Interviewer: The target is cyclic phosphodiesterase from Linum tenue: MDGAAAAADEKKKHAYSLWGVPPKDVTIRLKKLIDGLRSEFGGPEFQPHVTVVGAVHLTEQDALSRFNSACEGLKPYAAAVDRVAQRVLLLRPAAEVVEASSHCGGHFGYKRSTPYMPHLSLLYI

The starting minibinder is: SKFQLAPMEPEKLDEEIQEMLAKGELDKIPLINKDEILKEVNSILGDGGDITIKPELPKISFSEENQ

Predicted starting complex, target first:
């Protein structure tokens, strides 16, 4: 009998994603570039990021537990920019980059239906 | 612009982009001055052009509740 377990069963689920983010100074400068493109071409405002695990629906407690678990086996890693492809920085899917996404996805119960295409969006339209 | 009263959720946009890239079906509206944008990105990142990735768990803003 555990009242906390019953309360956890009643907690609402939220949508979470796992994002890769660059260091703060790089993020600020990339945001300025993104905002300039948005000013010129339109579209919604957003923060620079690379999706590592797509959206999952979990309680906050579950999301934090899985996040902490995934991070124990993961260090910051480098992703080379291959090219600007239309509206994204297309990143090279080197083994380390793909394996980091697969590692994290396993911890979140997330499975892509298509091969991982790592990218940082510059403009949504 | 009335089309921006209910902005798209980043998560859905990112998933659509991932699928379009994997299928080679990305929108054909190219950025003007692709070389200039790449130069600016390289200036931001420094020589080598690598992005250091640190995983973070953002709460996705379009829906924080199971509906």

Designer: All structures and binding effects discussed here are predicted, not measured.

Interviewer: Suppose someone swaps p.Leu13Met into the binder. Is that an upgrade?

Designer: No, more of a predicted wash. Both hydrophobic side chains reach from the first helix to target Tyr124. The starting design remains the incumbent, our best so far.

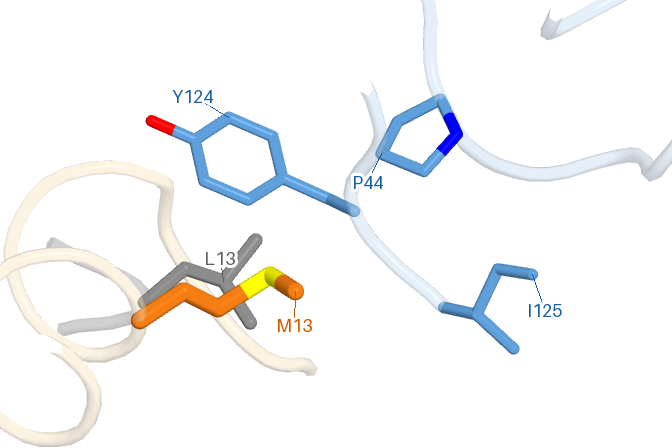
p.Leu13Met near target Tyr124, with the old side chain gray, the new orange and target residues blue. Throughout, dashed lines are the polar contacts of just the one model drawn; a bond that most other predictions lack is treated as absent in the text.

Interviewer: Would p.Asp27Glu bind any differently?

Designer: Essentially no differently, as modelled. This loop residue trades its contacts with target Gln86 and Arg87 for target Arg83, one salt bridge apparently replacing another.

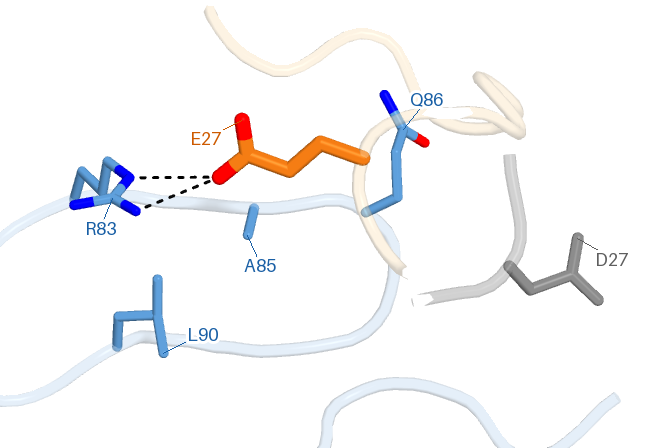
p.Asp27Glu near target Arg83 and Gln86, with the old binder overlaid on the new pose.

Interviewer: Which direction does affinity move with p.Gln4Thr + p.Glu11Tyr?

Designer: Predicted affinity stays put. Loop position 4 has no steady contact either way. In the first helix, Tyr11 keeps target Ala55 and adds target Ala15, without evident benefit.

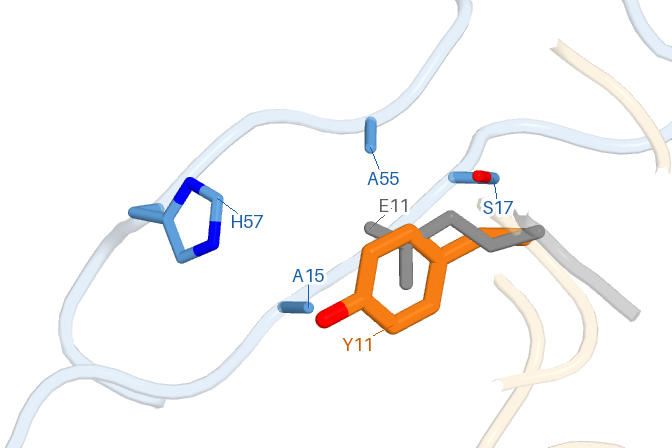
p.Glu11Tyr near target Ala15 and Ala55.

Interviewer: Is p.Ile17Phe + p.Lys28Phe stronger or weaker than the incumbent?

Designer: Weaker, by prediction, with no reliable placement. Binder Ile17 lies against target His119 and Tyr124, where a rigid ring may not fit. Loop residue Lys28 only grazes target Gln86, but either substitution could be responsible.

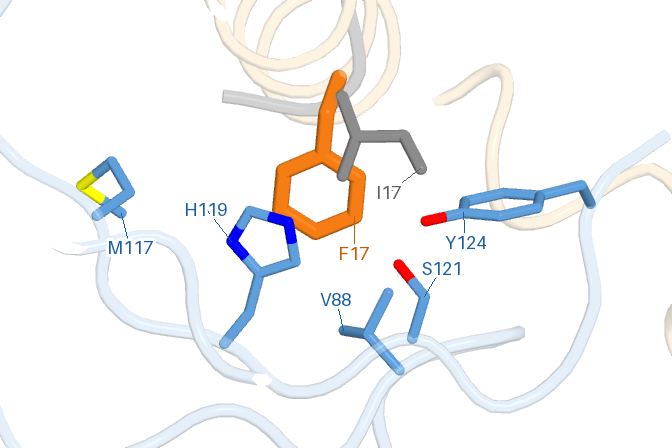
p.Ile17Phe overlaid on the earlier pose, near target His119 and Tyr124.

Interviewer: Does p.Leu26Ser + p.Ile44Gln + p.Glu64Ser improve binding?

Designer: No, a predicted regression, without a convincing bound arrangement. The incumbent's loop residue Leu26 touches target Gln86, and its second-helix Ile44 meets target Val26, Arg29 and Leu30. Polar replacements plausibly spoil that packing. Binder Glu64 has no steady partner.

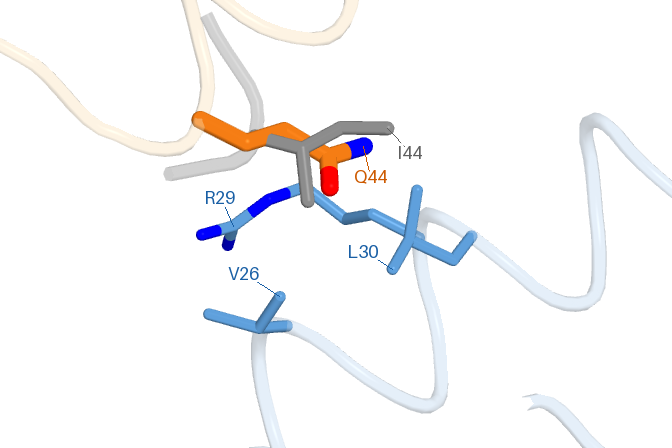
p.Ile44Gln near target Val26, Arg29 and Leu30.

Interviewer: Suppose someone swaps in p.Ile53Leu. An upgrade?

Designer: Yes, a predicted upgrade, and the new incumbent. This strand residue keeps its packing against target Gly20, Val50 and Tyr77, and its backbone bond to the latter. Leucine branches farther out and may fit better, though the contacts don't explain the gain.

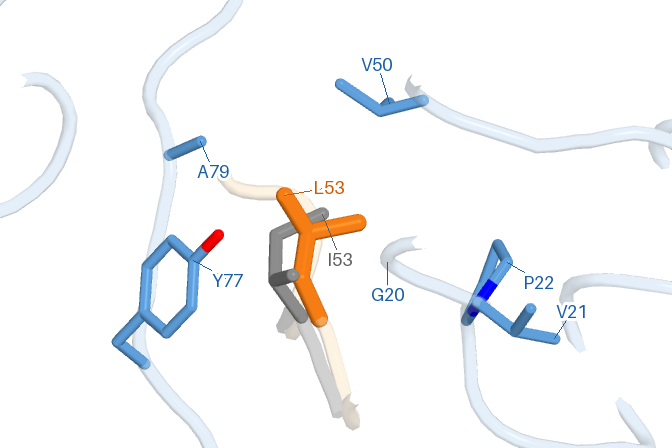
p.Ile53Leu near target Gly20, Val50 and Tyr77.

Interviewer: Would p.Ile51Ala bind any differently?

Designer: Yes, far more weakly in the prediction, with no dependable pose. Binder Ile51 pairs its backbone with target Ala79 and nestles against target Pro22 and Val81. Alanine could still make the backbone bond, so hydrophobic bulk seems essential here.

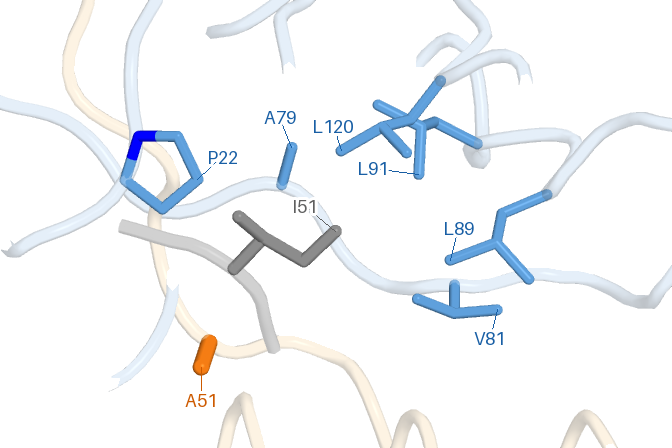
p.Ile51Ala overlaid on the earlier pose, near target Pro22 and Val81.

Interviewer: Where does affinity move with p.Asp50Phe + p.Leu57Tyr?

Designer: Downward, as computed. Strand position 50 keeps target Ala78 and Ala80. Binder Leu57 sits among target Tyr16, Leu18, Ala63, Leu64, Phe67 and Phe108, whereas tyrosine retains only Phe67. Its larger, hydroxyl-tipped side chain probably suits this greasy pocket poorly, although neither substitution is isolated.

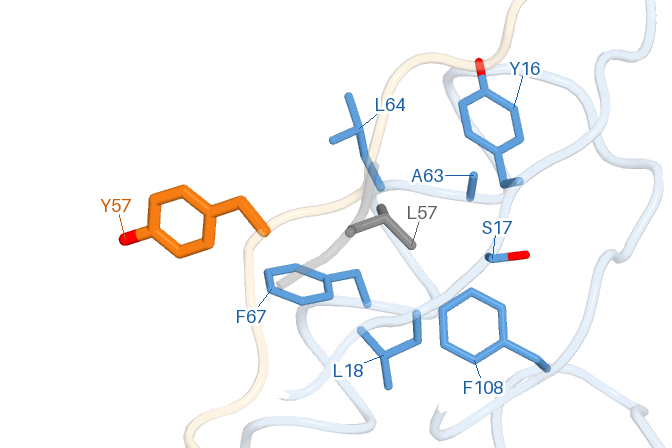
p.Leu57Tyr near target Leu64, Phe67 and Phe108.

Interviewer: Which describes p.Leu53Ala + p.Gln67Glu, stronger or weaker?

Designer: Far weaker, by prediction, and without a trustworthy placement. Binder position 67 is an unengaged terminus, so the likelier cause is alanine leaving a gap beside target Gly20, Val50 and Tyr77.

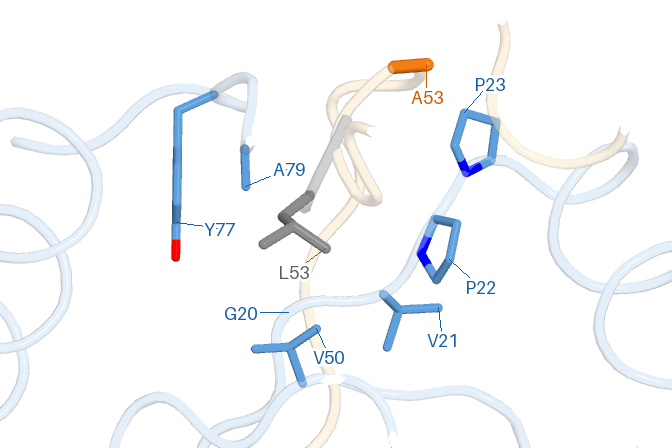
p.Leu53Ala overlaid on the earlier pose, near target Val50 and Tyr77.

Interviewer: Is p.Ile29Glu + p.Leu31Ile an improvement?

Designer: Yes, a predicted improvement, and both loop substitutions carry forward. Position 29 goes from brushing target Gln86 to hydrogen-bonding it through the backbone. Position 31 moves from target Arg87 to target Phe41, Gln86 and Ile125, more hydrophobic company. Together they may seat the loop better.

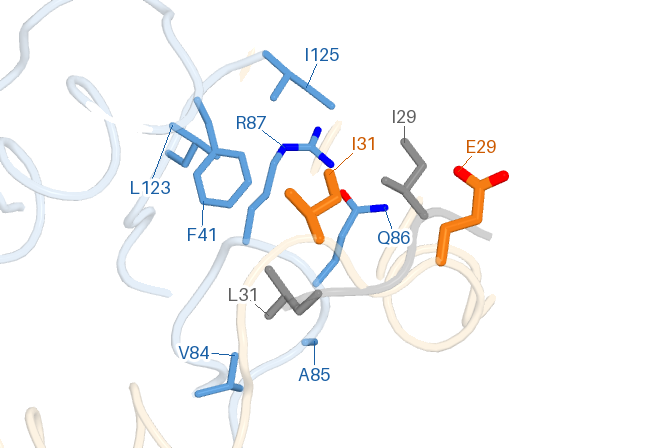
p.Ile29Glu + p.Leu31Ile near target Phe41, Gln86 and Ile125.

Interviewer: Suppose p.Asp27Glu + p.Ile44Arg goes in. An upgrade?

Designer: No, a predicted downgrade. Binder position 27 already pairs with target Arg83, and glutamate adds target Ala85. Binder Arg44 gains a hydrogen bond to target Arg29's backbone and exchanges target Leu30 for Leu33. Positive charge beside that arginine may be the cost.

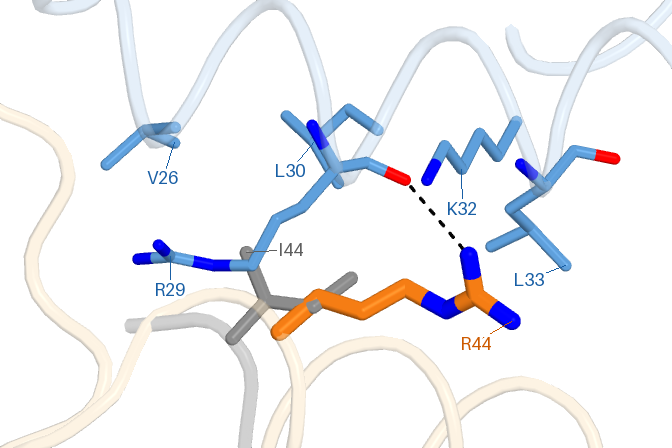
p.Ile44Arg near target Arg29, Leu30 and Leu33.

Interviewer: Would p.Pro58Gln + p.Lys59Ala bind any differently?

Designer: Yes, more strongly as modelled, making it the incumbent. Position 58 keeps its backbone bond to target Ser17 and its packing against target Trp19. Position 59 keeps target Tyr16 but loses target His14. Removing proline may relax the strand, though these contacts don't explain the gain.

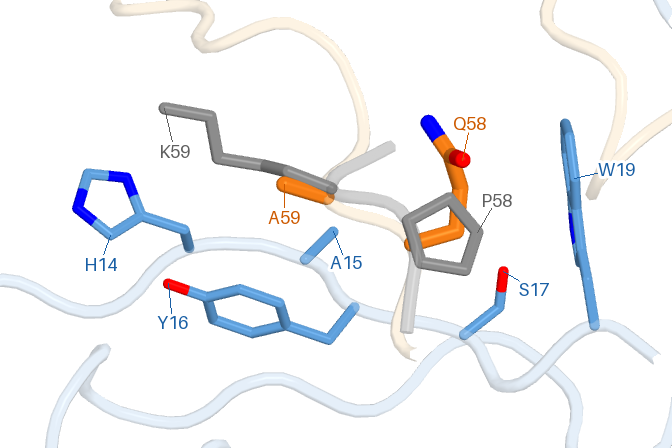
p.Pro58Gln + p.Lys59Ala near target Tyr16, Ser17 and Trp19.

Interviewer: Which way does affinity go with p.Leu53Met + p.Glu56Asp + p.Glu64Lys?

Designer: Downward, by prediction. Position 53 keeps its partners, position 56 still meets target Trp19 and Val21, and position 64 stays free, so the cause is unclear. Methionine's flexibility or aspartate's poor fit to strands could contribute.

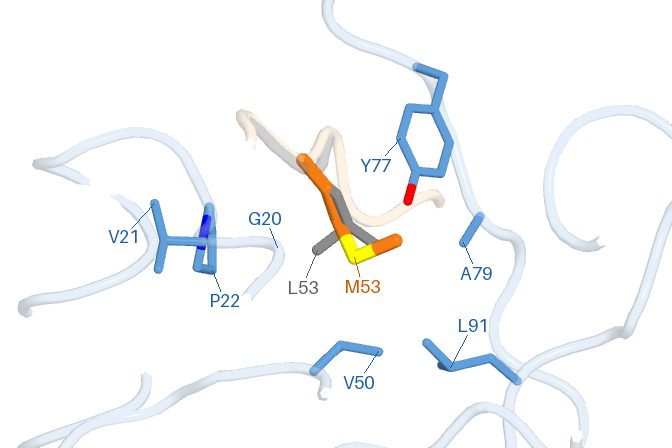
p.Leu53Met near target Gly20, Val50 and Tyr77.

Interviewer: Is the p.Lys54Leu + p.Gln58Asn variant stronger or weaker?

Designer: Weaker, as computed. Both strand positions keep their backbone bonds. Binder Leu54 adds target Pro23 alongside Pro76, and binder Asn58 adds a hydrogen bond to target Ser17. Those extra contacts leave the decline unexplained.

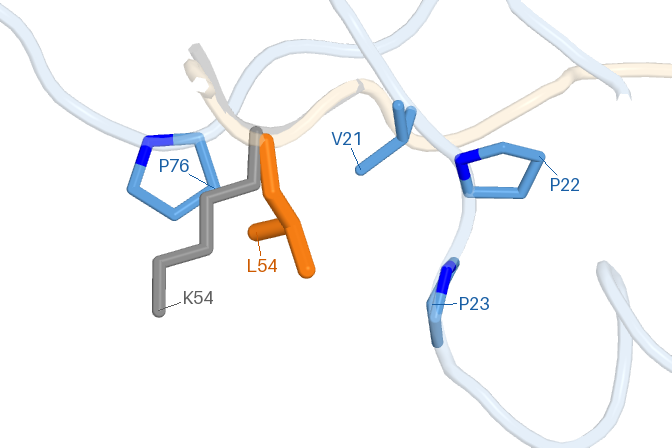
p.Lys54Leu near target Pro23 and Pro76.

Interviewer: Does p.Asp27Asn + p.Lys34Leu improve binding?

Designer: No, predicted binding is neither better nor worse. The binder's neutral Asn27 loses the salt bridge to target Arg83, while second-helix Leu34 extends beyond target Val84 to Ala85 and Gln86. The effects may cancel, or both may be small.

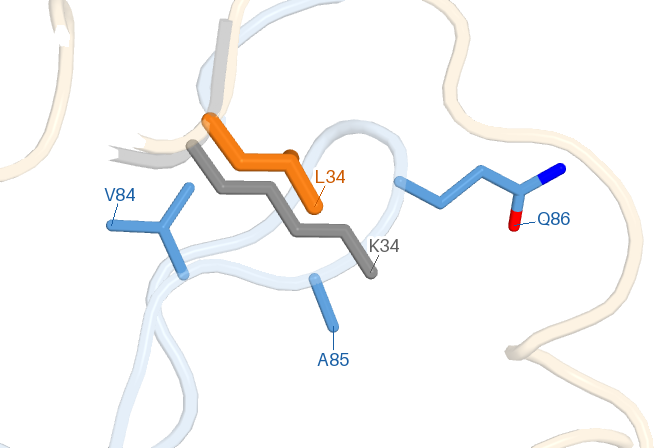
p.Lys34Leu near target Val84, Ala85 and Gln86.

Interviewer: Suppose someone introduces p.Pro10Ile + p.Ile37Met. An upgrade?

Designer: Yes, a predicted upgrade, and both stay. In the first helix, Ile10 rests on target Tyr124, which proline only skims. In the second, Met37 keeps target Leu33 and Leu37 while reaching target Val84 and Leu122. Fuller hydrophobic packing at either site could account for it.

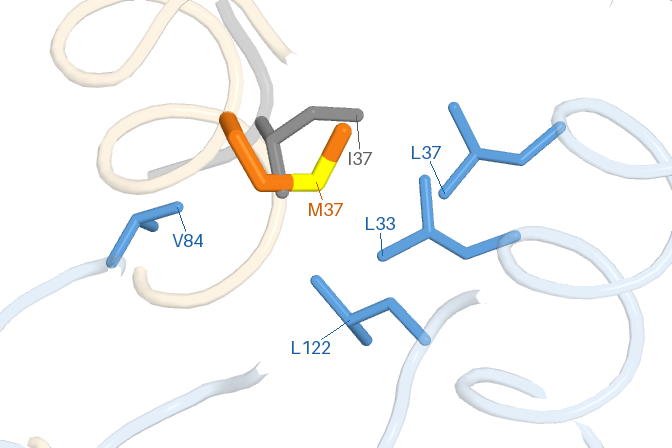
p.Ile37Met near target Leu33, Leu37, Val84 and Leu122.

Interviewer: Would p.Asp27Glu + p.Pro55Leu + p.Ile60Leu bind any differently?

Designer: Yes, more strongly by prediction, and all three carry forward. Strand residue Leu55 keeps target Leu18 and Leu74 and adds Val52, Cys71 and Cys104, plausibly filling a pocket proline cannot. Binder Glu27 adds target Ala85, and binder Leu60 keeps its partners. No substitution earns the credit alone.

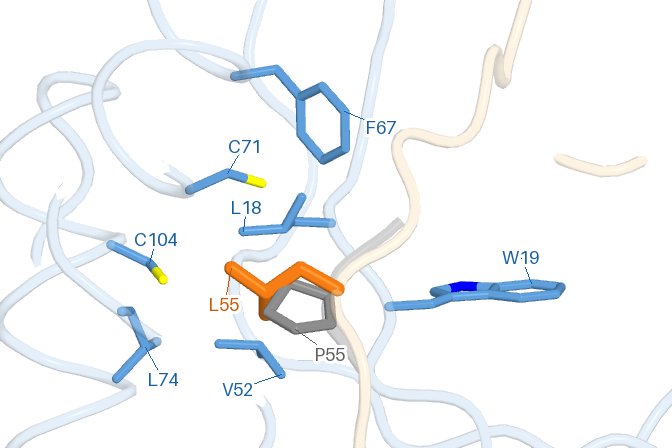
p.Pro55Leu near target Val52, Cys71 and Cys104.

Interviewer: Which direction does affinity move with p.Phe3Tyr + p.Leu21Glu?

Designer: Sharply downward, as modelled. Loop position 3 loses its packing against target Gly43 and Pro44 and its backbone bond to target Glu45. First-helix position 21 loses target Val88, Leu90 and His119, keeping only Met117. Charge probably suits that largely hydrophobic patch badly, but both substitutions may matter.

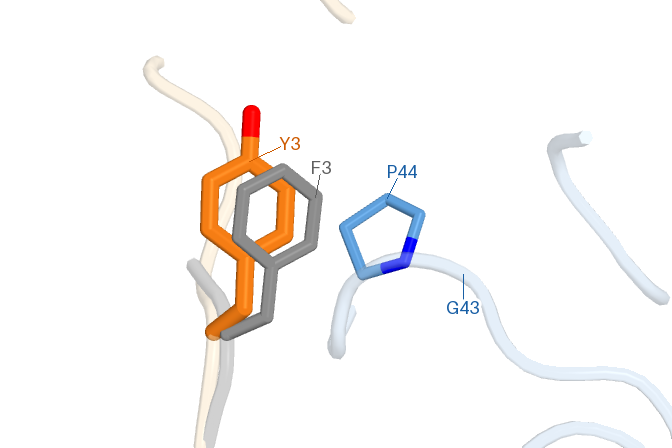
p.Phe3Tyr near target Gly43 and Pro44.

Interviewer: Which design is best overall?

Designer: The one combining p.Pro10Ile + p.Asp27Glu + p.Ile29Glu + p.Leu31Ile + p.Ile37Met + p.Ile53Leu + p.Pro55Leu + p.Pro58Gln + p.Lys59Ala + p.Ile60Leu. It is predicted to bind far better than the start, with a confidently modelled interface.

Its sequence is: SKFQLAPMEIEKLDEEIQEMLAKGELEKEPIINKDEMLKEVNSILGDGGDITLKLELQALSFSEENQ

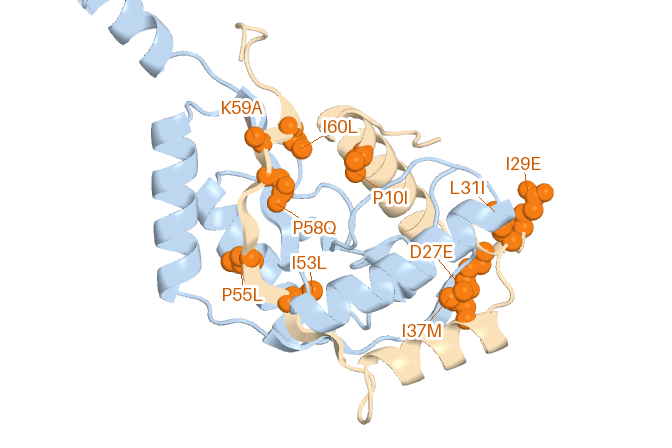
The final complex, with the target pale blue, the binder pale orange and substituted side chains as orange spheres.

Interviewer: What does this target want from a binder?

Designer: The predictions favor a strand that pairs with the target's backbone and supplies aliphatic side chains: isoleucine at binder position 51 and leucine at 53, 55 and 57. Single substitutions support 51 and 53; the others rest on combined changes.

They also favor hydrophobic helix faces, with binder Ile17, Leu21, Met37 and Ile44, and a loop seated against target Phe41 and Gln86. Binder Asp14 hydrogen-bonds to target His49, Thr51 and Tyr124, although no variant tests it.

They argue against alanine at binder positions 51 and 53 and, less certainly, against aromatic rings at 17 and 57, negative charge at 21, and polar or charged residues at 44. Extra contacts alone do not guarantee better predicted binding.